Target, the phosphagen kinase C-terminal domain of protein-arginine kinase from Exiguobacterium sp.: LVVSTRIRLARNVKDTVFSPVLSKEGERQLCDRLEGRLRGLKGFEYLHMRDYDEVTRQALMEKHLISPAVAANEESAVFLSEDETISVLINEEDHLRIQTLLPGYQVKEAFELANQVDALCAESLSYAFDEQLGYLTTCPSNIGTGLRASVMLHLPGLTLTGRISPILRELRKLGYTIRGRYGEGSDAAGRLFQLSNQRTLGSHESQLLADFMEVTEQVIQAERHA

Starting binder, a 120-residue nanobody: EVQLVESGGGVVQPGGSLRLSCAASGFTSGYNLMYWYRQAAGIERELIARINKDDLTYYVDSVKGRFTISRDNSENTMYLQMNSLRAEDTGLYYCAKLSLDSSGYLRLIWGQGTLVTVSS

Backbone model:
């Protein structure tokens, strides 16, 4: 049922204007600065988007290694791990987005990898952090941990019985979202859904992840019942 | 279908304490993520606390340090200990759980609510 797991940490550099407010020259300067500060990340390749054509950027995006925003912005970049399980996005909505993508249901494992990369980045960077608010982010909903957890679910039973929309409404009340993947092809391709936490509310990461996993397990139970 | 019944509400002076209970029945799994919400007059229900199967808890800032959520799995009962009560804590208190209803839909199941009045 669980096709993949994604963990994302949003981080910004202290005393630096958030990326969406930067000029193109400012974005380029930040990319260059972060390349220099983070070149010690062993096992990562630095890719500056302006060095690649749209076909290559689209391929990276289709592999979920960069976001649509990064693919569209020539003055953004990614540090990509050799096995493609880790992407550190530069000049997304935040200065850095550390993301991990693992096959299957591996929430704790994906978080541990993201946390290790976060610690390495923190050795070279000073993050924008407030003792009362936590990590400062461009979007207020991410302030705190900056953590977003997602799973990709295959939900054919809930889809065939028409129960996806009611589940969306109930989960939104609890601070979660489900978003469908709709595309050309077989009915099986149209039965994939991404479940994510929506709010980071001043909770510890372990609590957010445990609660996310319990909600995920309830959705899986509902699918098996359908 | 899961059924939830709250109890323990009442009238209390500011600075006082109450303990709310939420008795749960009709579920067959070890899934235990449960919530407390409250609703003051004219306001939407708001989440105030939650507890998961590992007894990890979350509280909104307005109650943190004053309220404690706990659970007794042997009696399928969740509790909310409310200390240092204030006038703004007055309202209906609901427990809730995400579960399948009798029609097979996954939804948030609510109890009937228990009234807490903090007289100023």
């Amino acid at each position: 049922l669980v096709v993949s797991t994604r963990i994302r940490l949003a981080r910004n550099v202290k005393d630096t204007v958030f990326s969406p407010v930067l000029s193109k020259e400012g974005e380029r300067q930040l990319c260059d600065r972060l390349e220099g500060r983070l070149r010690g990340l062993k096992g990562f390749e630095y890719l500056h988007m302006r060095d690649y054509d749209e076909v290559t950027r689209q391929a990276l995006m289709e592999k979920h290694l960069i976001s649509p925003a990064v693919a569209a912005n020539e003055e953004s970049a990614v540090f990509l791990s050799e096995d493609e399980t880790i992407s550190v996005l530069i000049n997304e909505e935040d200065h850095l987005r550390i993301q991990t993508l693992l096959p299957g249901y591996q929430v704790k494992e994906a978080f541990e990898l993201a946390n290790q990369v976060d610690a390495l980045c923190a050795e070279s960077l000073s993050y924008a952090f407030d003792e009362q608010l936590g990590y400062l982010t461009t979007c207020p909903s991410n302030i705190g941990t900056g953590l977003r957890a997602s799973v990709m679910l295959h939900l054919p039973g809930l889809t065939l019985t028409g129960r996806i929309s009611p589940i969306l409404r109930e989960l939104r009340k609890l601070g979660y979202t489900i978003r469908g993947r709709y595309g050309e092809g077989s009915d099986a391709a149209g039965r994939l859904f991404q479940l994510s936490n929506q709010r980071t509310l001043g909770s510890h990461e372990s609590q957010l992840l445990a609660d996310f996993m319990e909600v995920t397990e309830q959705v899986i139970q509902a699918e098996r019942h359908a | 279908e899961v059924q939830l019944v709250e109890s323990g509400g009442g009238v209390v002076q500011p600075g006082g304490s109450l303990r709310l209970s939420c008795a749960a029945s009709g579920f067959t799994s070890g899934y235990n993520l449960m919530y407390w919400y409250r609703q003051a007059a004219g306001i939407e229900r708001e989440l105030i606390a939650r507890i998961n199967k590992d007894d990890l808890t979350y509280y909104v800032d307005s109650v943190k340090g004053r309220f404690t959520i706990s659970r007794d799995n042997s009696e399928n009962t969740m509790y909310l200990q409310m200390n240092s009560l204030r006038a703004e804590d007055t309202g209906l208190y609901y427990c809730a759980k995400l579960s399948l209803d009798s029609s097979g839909y996954l939804r948030l199941i609510w109890g009937q609510g228990t009234l807490v009045t903090v007289s100023s």

The site lay mainly on two helical stretches of the target, R163 to L174 and S206 to H225, with the loop L201 to S203 alongside. It mixed hydrophobic residues such as I167, L174 and V219 with the acids E170, D211, E214 and E217. The binder's CDR2 met the second stretch, while CDR1 and CDR3 reached both. Numbering is sequential along each chain and follows no antibody scheme. All structures and outcomes here were computed predictions, and nothing was measured experimentally. Each mutant was made from, and compared with, the best design so far, called the template.

## Mutant 1: positions 99 and 108

S99→A with L108→I, both in CDR3, gave a better predicted binder and became the template. Binder position 99 only grazed target Q218, before and after. I108 kept leucine's backbone hydrogen bond to target E170 and its packing on L174, and added packing against E170 and K173. In CDR2, R50 and Y58 picked up target S203 and G202, respectively. Isoleucine's branching may fit this helix better, although neither mutation was tested alone.

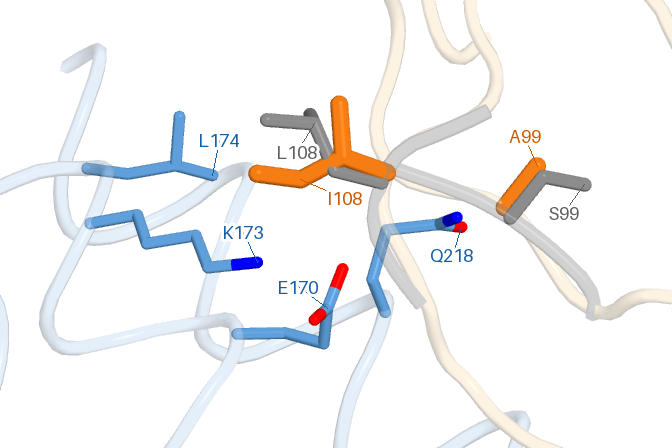
Binder L108→I and S99→A near target E170, K173, L174 and Q218, with old side chains gray, new ones orange and target residues blue. Throughout, dashed lines are the polar contacts of just the one model drawn; the text counts only contacts that most of the models share.

## Mutant 2: positions 57 and 106

With T57→L in CDR2 and L106→S in CDR3, predicted affinity was far lower. T57 had made a backbone hydrogen bond to target Q207, and L106 had nestled among target I167, Q218, V219 and A222. The mutant could not be placed with confidence. A small, polar serine probably left that largely hydrophobic patch unfilled, but the pair did not separate the two effects.

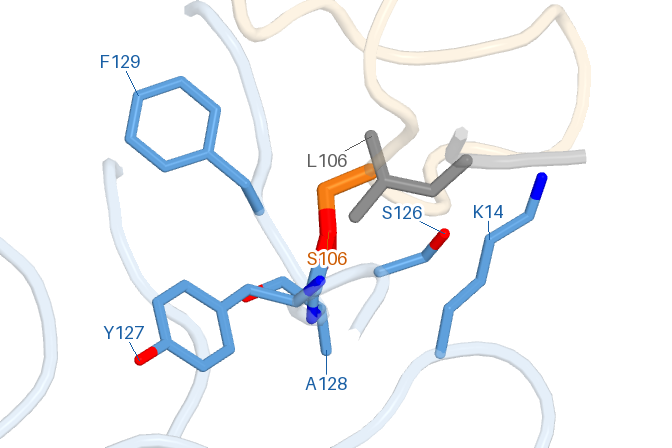
Binder L106→S, with the template overlaid on the mutant's pose and target K14, S126, Y127, A128 and F129 drawn.

## Mutant 3: positions 32 and 108

N32→R in CDR1 and I108→N in CDR3 were together far inferior by the score, and no reliable pose emerged. N32 had only brushed target E214, whereas I108 had covered target E170, K173 and L174. Asparagine may have been too polar to replace that packing, or arginine too bulky for its place.

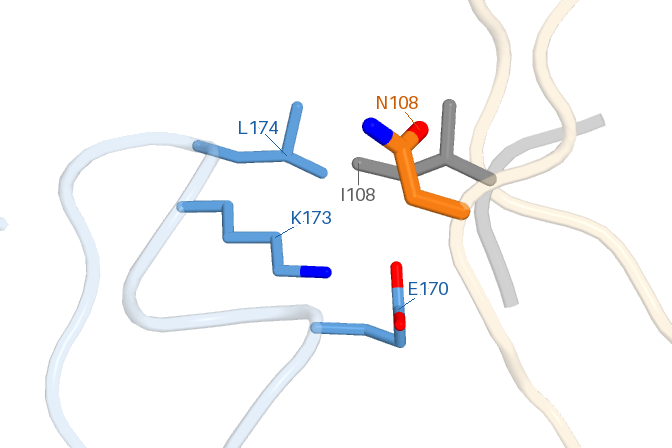
Binder I108→N beside target E170, K173 and L174.

## Mutant 4: positions 33 and 54

Pairing L33→S in CDR1 with D54→K in CDR2 made a much poorer predicted binder. S33 hydrogen-bonded to target E214 but lost leucine's packing on D211 and E214. D54 had scarcely reached target A210 and E214, while K54 sat near the like charge of target K108. Binder K53 and T57 also lost their backbone hydrogen bonds to the target. Lost packing and repulsion could both have contributed.

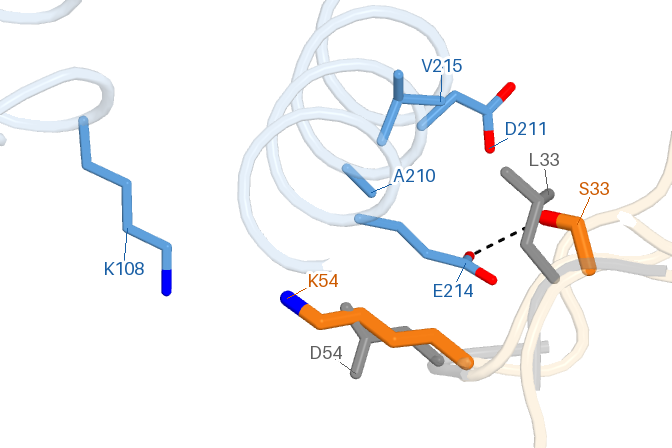
Binder L33→S and D54→K with target K108, A210, D211, E214 and V215.

## Mutant 5: positions 56 and 107

Predicted affinity was much lower after L56→K in CDR2 and R107→H in CDR3. L56 had rested on target Q207, and R107 on target E170. The mutant's placement was too uncertain to read new contacts. Histidine, shorter than arginine and mostly neutral, may have suited that acid less well, and lysine put a charge where a nonpolar side chain had packed.

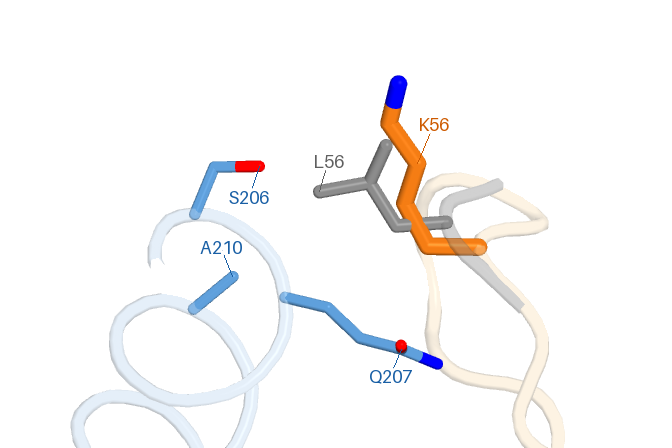
Binder L56→K near target S206, Q207 and A210.

## Mutant 6: positions 50 and 57

The CDR2 mutations R50→F and T57→F produced a far poorer predicted binder, without a trustworthy pose. R50 had formed a salt bridge with target D211 and a hydrogen bond to S203, neither of which a phenylalanine side chain can make. That loss was a plausible cause, though F57 might also have disturbed the backbone bond to target Q207.

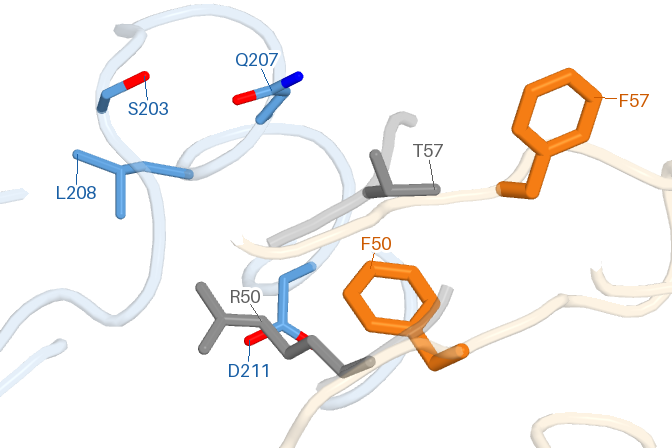
Binder R50→F and T57→F with target S203, Q207, L208 and D211.

## Mutant 7: positions 53 and 108

K53→L in CDR2, combined with the reversion I108→L in CDR3, was far inferior by the score. K53 had packed against target E214 and made a backbone hydrogen bond to it, but the mutant had no dependable placement. Leucine at binder position 108 had sat on target L174 in the starting design, so suspicion fell more on the loss of a positive charge beside the target's acids.

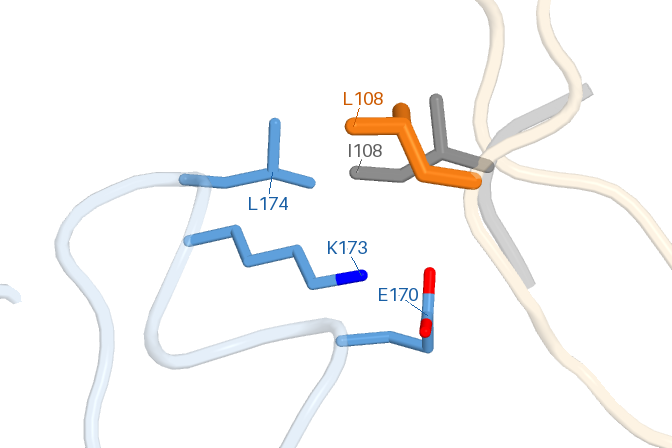
Binder I108→L next to target E170, K173 and L174.

## Mutant 8: positions 98 and 105

L98→S and Y105→T, both in CDR3, left predicted affinity far lower. L98 had lain against target L171, L174 and Q218, and Y105 against target R163 and P166. Both replacements were small and polar and presumably covered less surface, although the pose was too uncertain to show this.

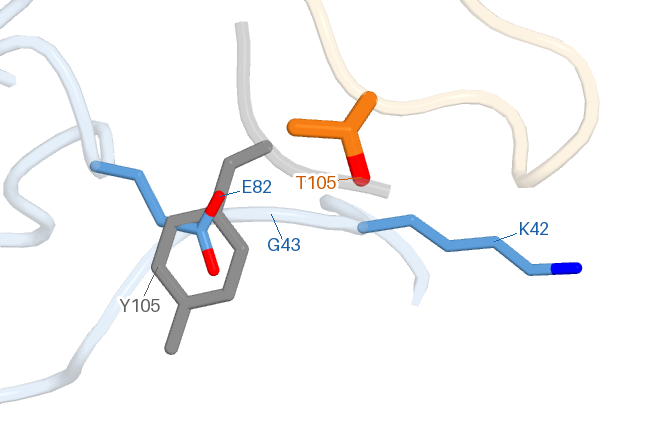
Binder Y105→T, with the template overlaid on the mutant's pose and target K42, G43 and E82 drawn.

## Mutant 9: positions 53 and 57

K53→R and T57→K in CDR2 were superior by the score, and both entered the template. R53 retained the packing and backbone hydrogen bond at target E214. It also formed a salt bridge with target E217, which K53 had made in the starting design but not in the preceding template. K57 kept threonine's backbone bond to target Q207. Arginine's reach was the likelier benefit, though it was not isolated.

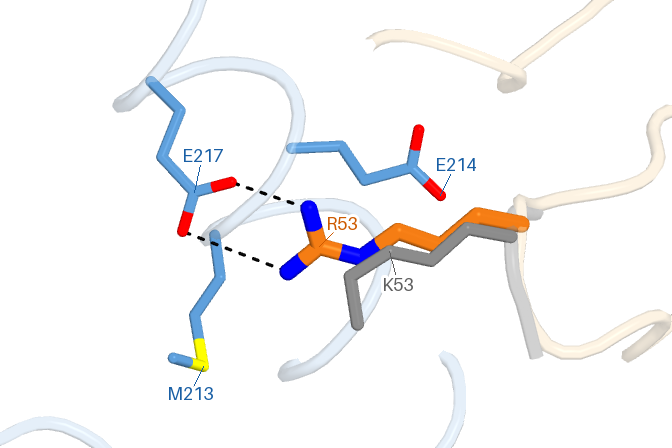
Binder K53→R beside target M213, E214 and E217.

## Mutant 10: positions 52 and 58

With N52→H and Y58→L in CDR2, the design was a much poorer predicted binder. N52's hydrogen bond to target D211 gave way to one with the backbone of A210, plus packing on both. Binder position 58 moved from target G202 to S203 and Q207. Meanwhile binder L33 and R53 lost their backbone bonds to target E214, and R53 its packing there, suggesting that the new contacts displaced more valuable ones.

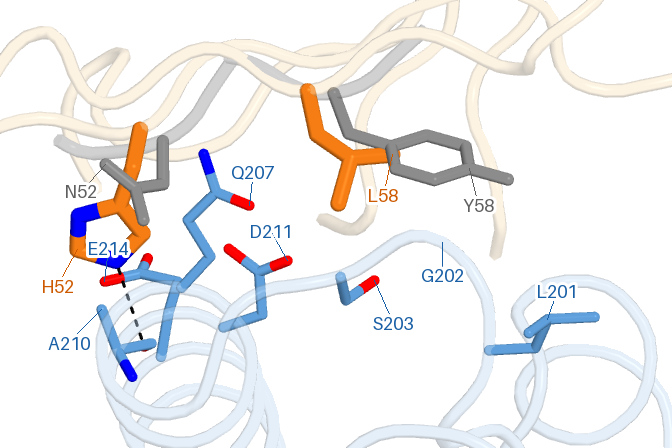
Binder N52→H and Y58→L with target G202, S203, Q207, A210, D211 and E214.

## Mutant 11: position 35

Y35→W in CDR1 lowered predicted affinity. Either ring packed against target L174, but with tryptophan present, binder L98 lost its own contact with that leucine. The larger ring may have crowded a shared surface. New contacts from binder Y31 to target E217 and Q221 did not make up the difference.

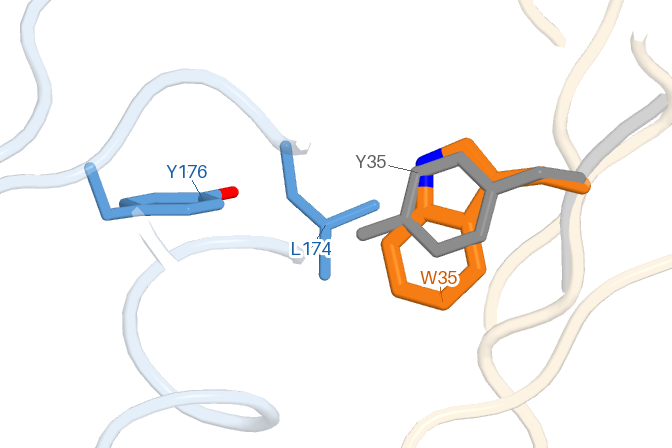
Binder Y35→W near target L174 and Y176.

## Mutant 12: position 31

Y31→E in CDR1 was inferior by the score. Like tyrosine, glutamate leaned on target Q218, but it brought a negative charge close to target E214 and E217. Repulsion from this acidic face was the simplest explanation.

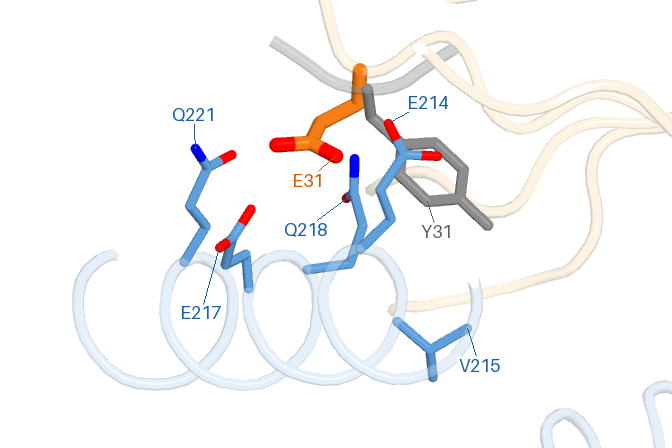
Binder Y31→E with target E214, V215, E217, Q218 and Q221.

## Mutant 13: positions 57 and 107

K57→L in CDR2 and R107→N in CDR3 yielded a poorer predicted binder. L57 preserved the backbone bond to target Q207, while N107 hardly reached target E170, where arginine had packed. Binder L100, S103 and L106 lost contacts with target H225, R163 and A222, respectively, so a loosened CDR3 may have outweighed gains at binder Y31 and L56. That L57 allowed a pose here also pointed toward L106→S as the main problem in mutant 2.

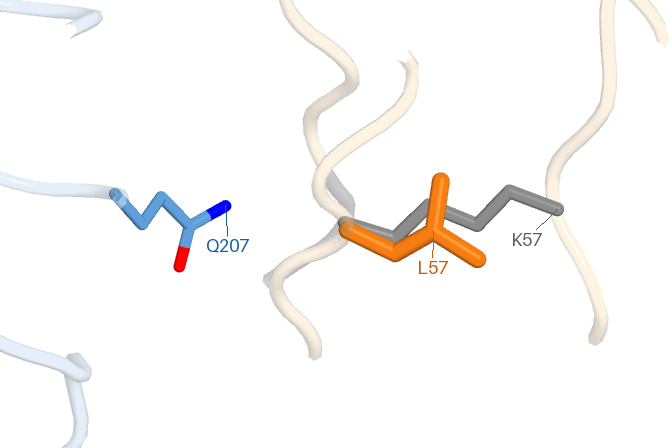
Binder K57→L beside target Q207.

## Mutant 14: position 57

Predicted affinity was slightly lower with K57→A alone. This CDR2 residue lost its backbone bond to target Q207 and now only skimmed it. Binder Y58 and S103 let go of target G202 and R163, respectively, while binder N32 gained packing on target E214. The small cost suggested a supporting role for the lysine.

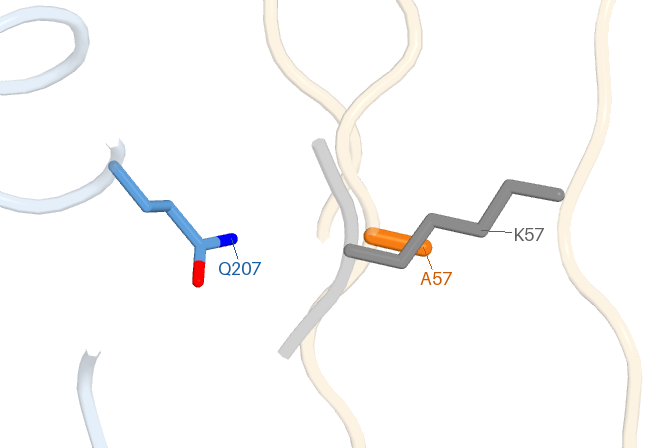
Binder K57→A beside target Q207.

## Mutant 15: position 56

L56→M in CDR2 gave higher predicted affinity and was kept. Methionine held leucine's packing and backbone hydrogen bond at target Q207 and extended the packing to S206. Its longer, flexible side chain probably followed the helix surface more closely.

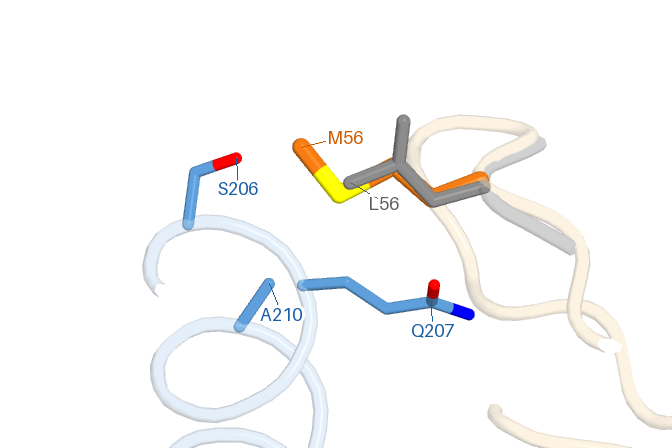
Binder L56→M near target S206, Q207 and A210.

## The resulting design

Mutant 15 was the best overall, carrying K53→R, L56→M, T57→K, S99→A and L108→I. It was a far better predicted binder than the start, with a confidently modelled interface.

Final sequence: EVQLVESGGGVVQPGGSLRLSCAASGFTSGYNLMYWYRQAAGIERELIARINRDDMKYYVDSVKGRFTISRDNSENTMYLQMNSLRAEDTGLYYCAKLALDSSGYLRIIWGQGTLVTVSS

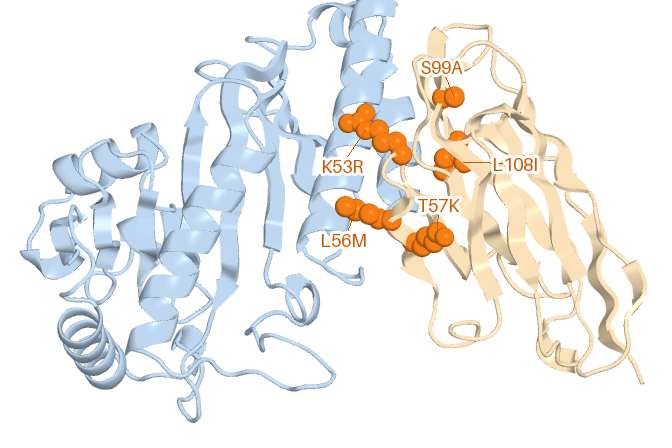
The whole final complex, with the target pale blue, the binder pale orange and side chains that differ from the start as orange spheres.

## What the predictions favored

Along the target's acidic face, the predictions favored positive charges and hydrogen-bond donors: binder R50 and N52 at target D211, and binder R53 at target E214 and E217, with binder L33 packing alongside. Methionine suited binder position 56, against target S206 and Q207. Position 57 seemed less demanding and was not among the final design's main contacts.

Across the two helices, the best design relied on substantial nonpolar side chains. Binder Y35, L98 and I108 shared target L174, binder L106 covered target I167, V219 and A222, and binder L100 met target A222 and H225. Binder Y105 offered a ring to target R163 and P166, and binder R107 a long, basic side chain to target E170.

Many of these preferences were inferred from paired mutations. Single mutations argued directly against an acid at binder position 31, tryptophan at 35 and, mildly, alanine at 57. More tentatively, the predictions disfavored small polar residues at binder positions 33, 98, 105, 106 and 108, loss of positive charge at 50, 53 or 107, lysine at 54 or 56, and changes that cost the backbone hydrogen bonds to target E214.